The target is a Zn-ribbon domain-containing OB-fold protein. Its binding site is a largely nonpolar surface of β-strands, bordered by loops and short helical segments.

Target sequence: MFTRDAFVGWLQEKKLMGARCGKCGQVYLPPRPYCPSCRSSEMEWHELSGRGEVAAFTAVHVAPTFMEKQGFGRGKPYATAVVRLQEGPGISARLVGVDAARPEEIKVGTQVEVDFLEVEAEGGKQVDLAFRPAT

Starting minibinder, 73 residues: VDLLEEFRDIPYPNEYDALTIAASYFLRRAKRDEAFEALVEFAREMGFDYSRRELRRILRNASSNYIRYEKRQ

Modelled complex:
């Protein structure tokens, strides 16, 4: 049951979940049914802290339709990032609380914390994963 | 290119965002045709259900994106 669908399901409950090895304590994203480090099959779901740092980001100027519905476009860019979580794994998410129109002011290495966004989508409300600068 | 190898192991809850970052990254490292084929392969490896026409549009739109990333050893 350590699948991408399960991970995305946890996001709808505003939980950022990884797979933790019960033997060695290593935490993995994407979730894994066995530990690559010690080869144990004793894996369990583990809620991650939601804290990390920006490893990469993009400021997006041409928005898709679902982002246009949220008010983004050529005059209002938005940011996405890859975040390196303090537990070790990386994850992709929106980057909020920054000025995507001034992307030179955004820094790789910015400390961030998770921010679960409620958005309107096909089929009703959903939770999107985001991060924001921590202070 | 090192960051891109990690991209394939990183979870992407939002498939469009993954494609946008990857497109921006490939465009910084290759000419448009090569970047496009890399994006197509990335989408296929990740199991994203996007047509080549949609991927070409994403690549074209990504050409103006600002991207910054750490270099990995």
């Amino acid at each position: 049951m350590f699948t991408r669908d399960a991970f995305v399901g946890w996001l709808q409950e505003k939980k950022l979940m990884g797979a933790r090895c019960g033997k060695c304590g290593q935490v993995y994203l994407p979730p894994r049914p066995y530990c690559p480090s010690c080869r144990s099959s004793e894996m369990e779901w583990h809620e991650l802290s939601g804290r990390g740092e920006v490893a990469a980001f993009t400021a997006v100027h041409v928005a898709p339709t679902f982002m246009e519905k949220q008010g983004f476009g050529r005059g209002k860019p938005y940011a996405t990032a890859v975040v390196r979580l303090q537990e070790g794994p990386g994850i992709s998410a929106r980057l909020v609380g920054v000025d995507a129109a001034r992307p030179e002011e955004i820094k790789v290495g910015t400390q961030v914390e998770v921010d679960f966004l409620e958005v309107e989508a096909e089929g009703g409300k959903q939770v999107d994963l985001a991060f924001r600068p921590a202070t | 290119v090192d960051l891109l190898e990690e991209f394939r192991d990183i979870p992407y809850p939002n498939e469009y965002d993954a494609l946008t970052i990857a497109a921006s990254y490939f465009l910084r490292r290759a000419k448009r045709d090569e970047a496009f084929e890399a994006l197509v392969e990335f989408a296929r490896e990740m199991g994203f259900d996007y047509s080549r026409r949609e991927l070409r549009r994403i690549l074209r739109n990504a050409s103006s994106n600002y991207i910054r990333y750490e270099k990995r050893q």

The binder meets the site with two short strands, its first helix and nearby loops. All structures and outcomes are computational predictions, and none has been measured. Each variant is made from, and compared with, the best design so far, called the template.

The first variant combines S64D and R68M and ranks worse. In the binder's second strand, methionine keeps arginine's backbone pairing with target F57 and its contacts with F57 and V108. Loop position 64 only grazes the target with either residue. These contacts do not explain the decline, and neither edit can be singled out.

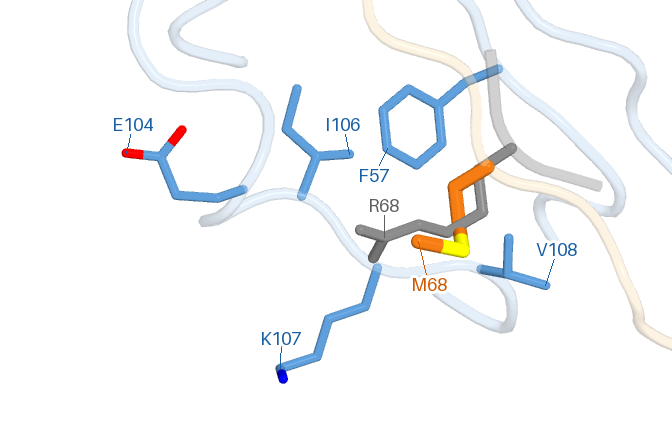
R68M beside target F57 and V108, with the old side chain gray, the new one orange and target residues blue. These views use one predicted model apiece and draw its polar contacts as dashes; the discussion ignores those that don't recur across predictions.

P11I, in the first strand, is expected to enhance affinity and is carried forward. Isoleucine retains proline's contacts with target L29, P30 and I91 and also reaches F7. Unlike proline, it has a backbone NH to donate, and its pairing extends from target S92 to G90. Both the added nonpolar contact and the fuller pairing probably help.

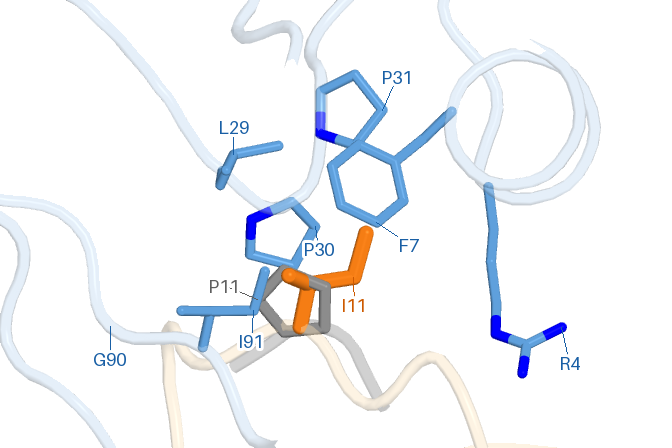
P11I among target F7, L29, P30, G90 and I91.

At the neighboring strand position, I10L ranks worse. Leucine still lies against target V82 and G90 but loses isoleucine's contact with I91. The two side chains are the same size, so the position of the branch appears to matter.

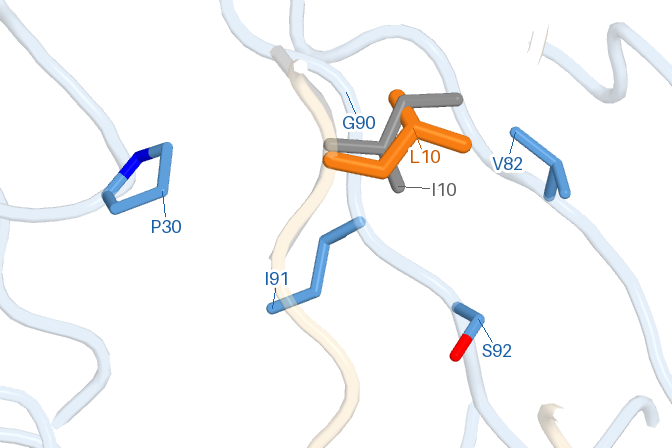
I10L with target V82, G90 and I91.

Y66R is expected to reduce affinity greatly. This loop tyrosine rests against target F57, P103 and E104 and forms backbone hydrogen bonds with T58 and A59. Arginine makes no lasting contact, and the binder's first helix also loses some packing, which suggests that the ring anchors a wider region.

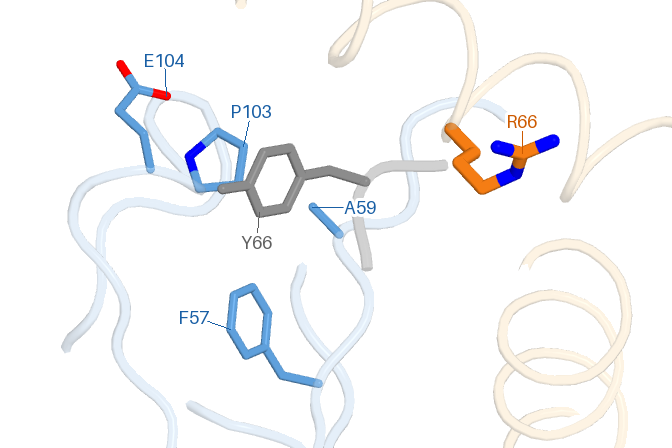
Y66R near target F57, A59, P103 and E104.

The loop edit N14D leaves the ranking about the same and is not retained. Both asparagine and aspartate only brush target R4 and F66, so the new negative charge seems too peripheral to profit from the arginine.

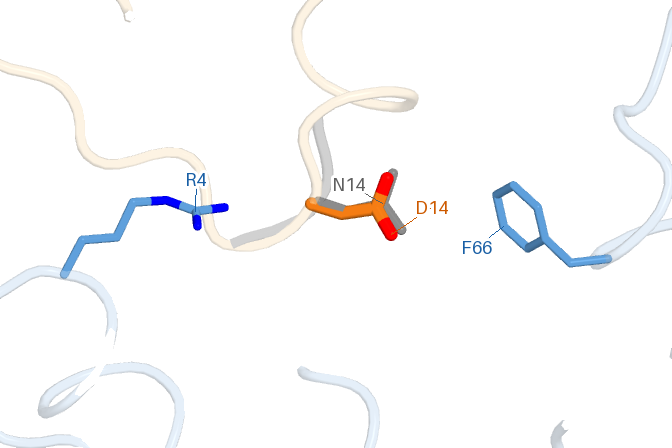
N14D with target R4 and F66.

A variant with Y16W and I21R, both in the first helix, ranks worse. Tryptophan contacts target P64 and F66 as tyrosine does. Arginine gives up isoleucine's packing against target A56, F57 and T58, lies along T80, A81 and V82, and hydrogen-bonds to both threonines. Placing a charge on this mostly nonpolar patch is a plausible cost, although the edits are not tested separately.

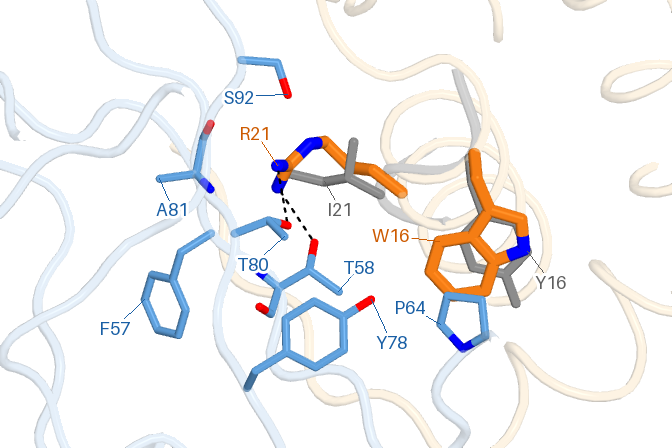
I21R and Y16W with target F57, T58, P64, T80 and A81.

With Y66E, the design ranks worse. Glutamate preserves the backbone pairing with target A59 and the contact with P103, and adds a hydrogen bond to H61, but it loses F57, E104 and the bond to T58. The new polar interaction apparently cannot replace the broad face of the ring.

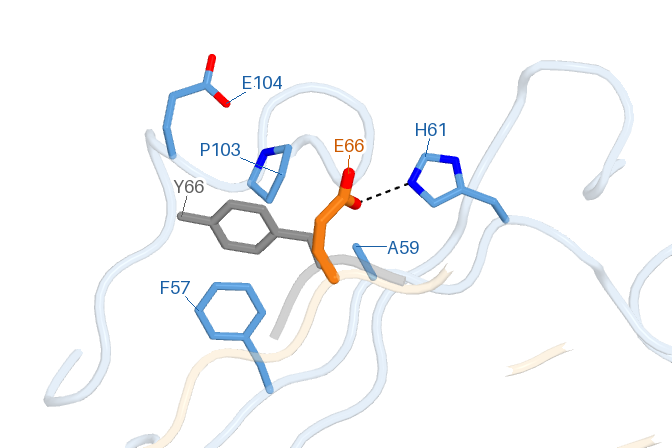
Y66E among target F57, A59, H61, P103 and E104.

P13V, in the loop after the first strand, ranks better and joins the template. Valine keeps contact with target L11 and I91 while exchanging F7 for L129. Nearby, binder D17 gains a hydrogen bond to target Y78, and binder Y16 leaves target F66 and bonds to the V62 backbone. Removing proline's constraint may let the loop and helix settle more favorably.

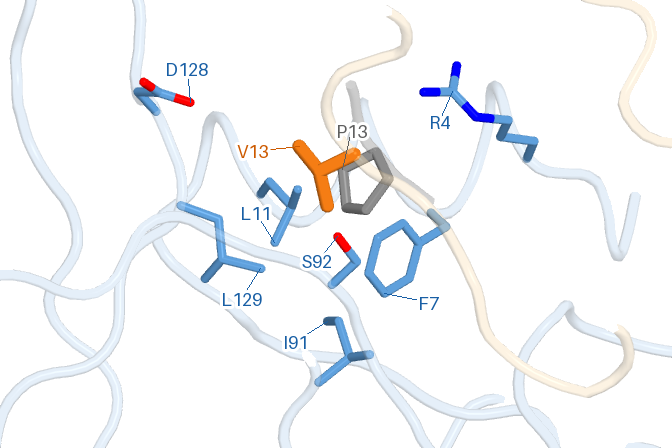
P13V with target F7, L11, I91 and L129.

Together, I10K and Y16H are expected to reduce affinity sharply. Lysine loses the contact with target I91, while histidine touches F66 but lacks tyrosine's bond to V62. Binder D9 also loses its salt bridge to target R32, and binder D17 its bond to target Y78. Either a charge at a nonpolar position or the lost polar interactions could be responsible.

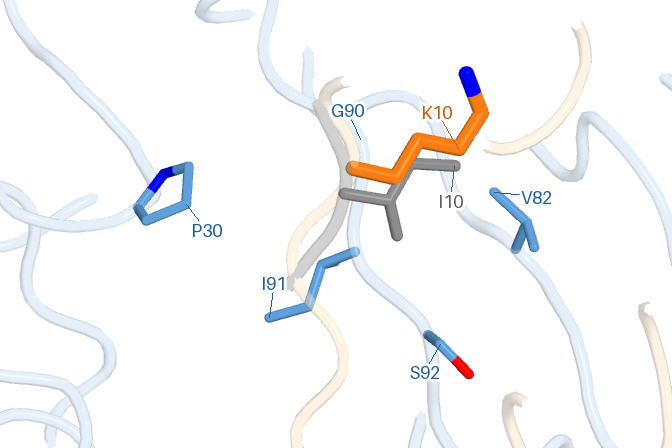
I10K beside target P30, V82, G90 and I91.

The I10V variant ranks worse. Valine touches target V82, G90 and I91 just as isoleucine does, so no lost partner accounts for the result. Taken with leucine, it suggests that this position benefits from both β-branching and isoleucine's full volume.

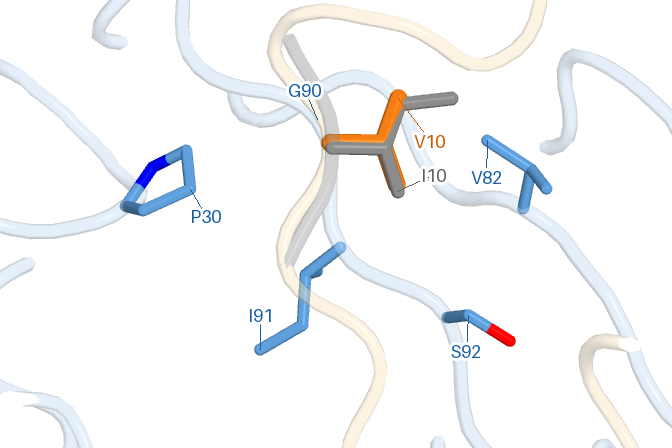
I10V with target V82, G90 and I91.

N65D, in the loop before the second strand, is expected to reduce affinity. Aspartate stays against target A59 and gains a hydrogen bond to H61, so the contacts alone offer no explanation. The cost of partly shielding a charge from water may outweigh the new bond.

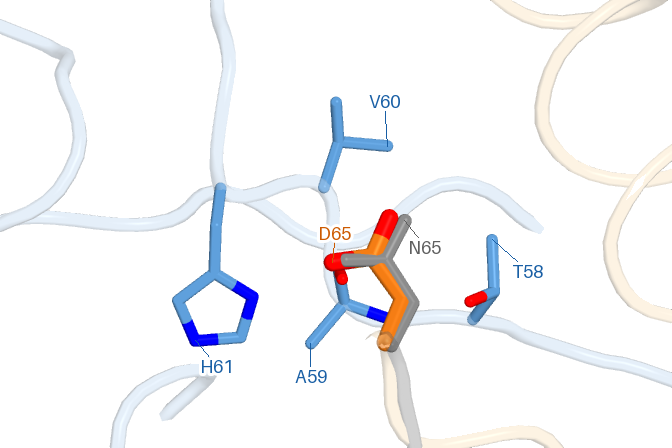
N65D alongside target T58, A59, V60 and H61.

I11V ranks far worse than the template. Valine maintains the strand pairing and the contacts with target L29, P30 and I91, but no longer reaches F7. The salt bridge from binder D9 to target R32 also disappears. Since proline likewise misses F7, side-chain reach seems important here beyond backbone pairing.

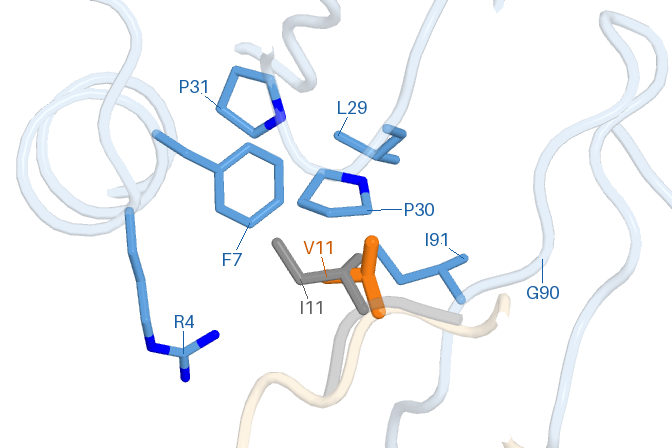
I11V among target F7, L29, P30 and I91.

Combining A18G and E70M gives a variant that ranks better, and both edits are carried forward. At loop position 70, glutamate forms a salt bridge with target R84 but sits near the like-charged E53. Methionine gives up that bridge, keeps the pairing with target A55 and adds packing against E53 and V108. Glycine in the first helix only skims target S92, where alanine has no stable contact. Less repulsion and more packing are a likely explanation, but a contribution from A18G cannot be excluded.

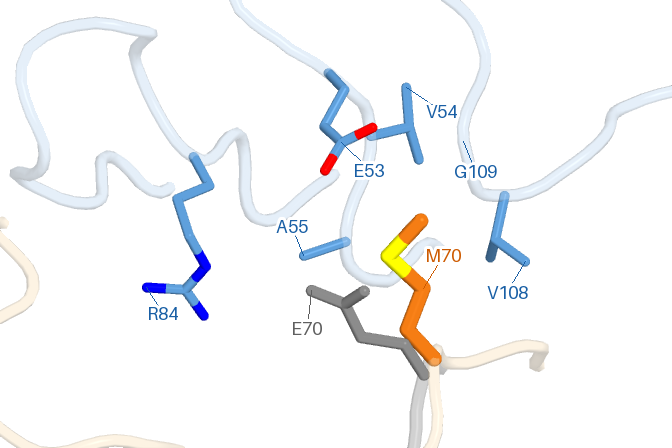
E70M with target E53, A55, R84 and V108.

Y66H is expected to reduce affinity. Histidine retains tyrosine's backbone bonds and its contacts with target F57, P103 and E104, although binder N65 loses touch with target A59. The smaller, more polar ring may cover the same surface less effectively.

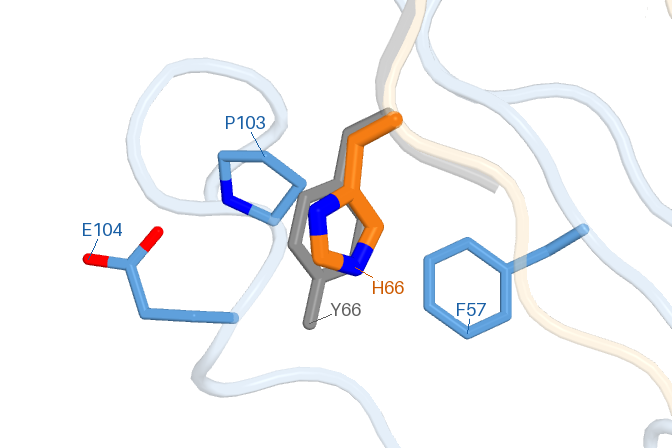
Y66H beside target F57, P103 and E104.

R68S makes little difference to the ranking, and the template keeps arginine. Serine preserves both the backbone pairing and the contact with target F57, suggesting that this strand position contributes mainly through its backbone.

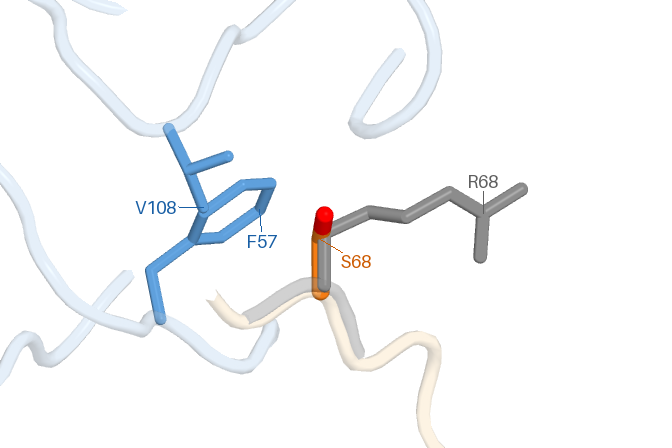
R68S near target F57 and V108.

A variant with I11F and I67F, one edit in each strand, ranks about the same and is not adopted. Binder F11 keeps isoleucine's partners, including target F7, and adds R4 and P31, while position 67 stays against target T58. However, binder D9 loses its salt bridge and binder V13 its contact with target L129. Gains and losses may cancel, as may the effects of the two edits.

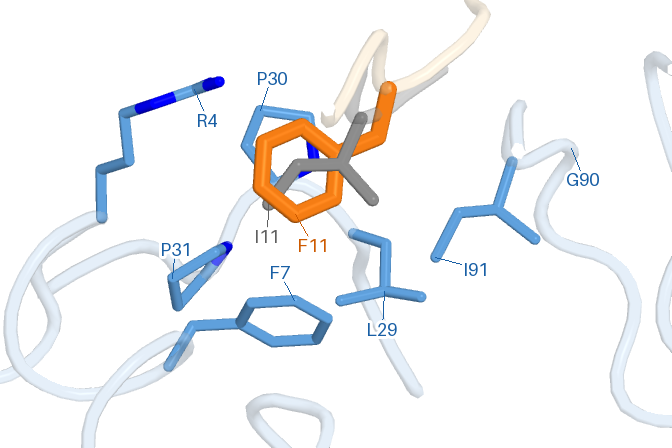
I11F among target R4, F7, L29, P30, P31 and I91.

The best design carries P11I, P13V, A18G and E70M. It ranks far better than the starting design, and its interface is predicted with confidence.

Final sequence: VDLLEEFRDIIYVNEYDGLTIAASYFLRRAKRDEAFEALVEFAREMGFDYSRRELRRILRNASSNYIRYMKRQ

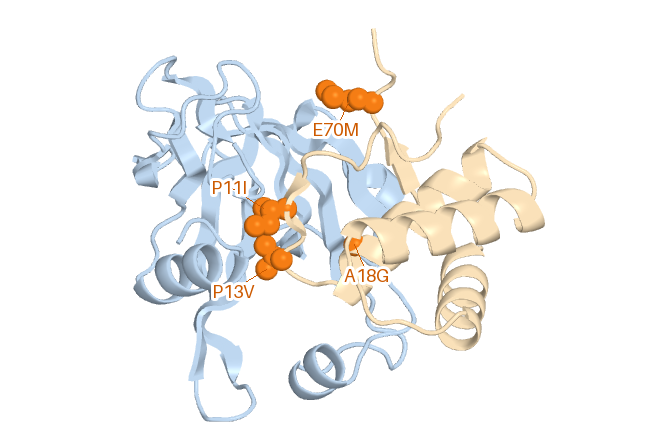
The final complex, with the target pale blue, the binder pale orange and the side chains that differ from the start as orange spheres.

Against this target, the predictions favor backbone pairing along two stretches, target G90 to S92 and A55 to A59, supported by closely fitting nonpolar side chains. At the first, binder position 10 does best with isoleucine, position 11 with a hydrophobic residue long enough to reach target F7, and position 13 with valine over proline. At the second, they favor tyrosine at binder position 66, against target F57 and P103. Paired edits point less firmly to isoleucine at binder position 21, tyrosine at 16 and methionine at 70, while positions 14 and 68 tolerate aspartate and serine, respectively.

The predictions disfavor shortening either isoleucine in the binder's first strand, replacing Y66 with a charged residue or a smaller polar ring, and introducing an acid at position 65. Charges at 10 and 21 are also suspect, and an added hydrogen bond does not by itself predict a better design.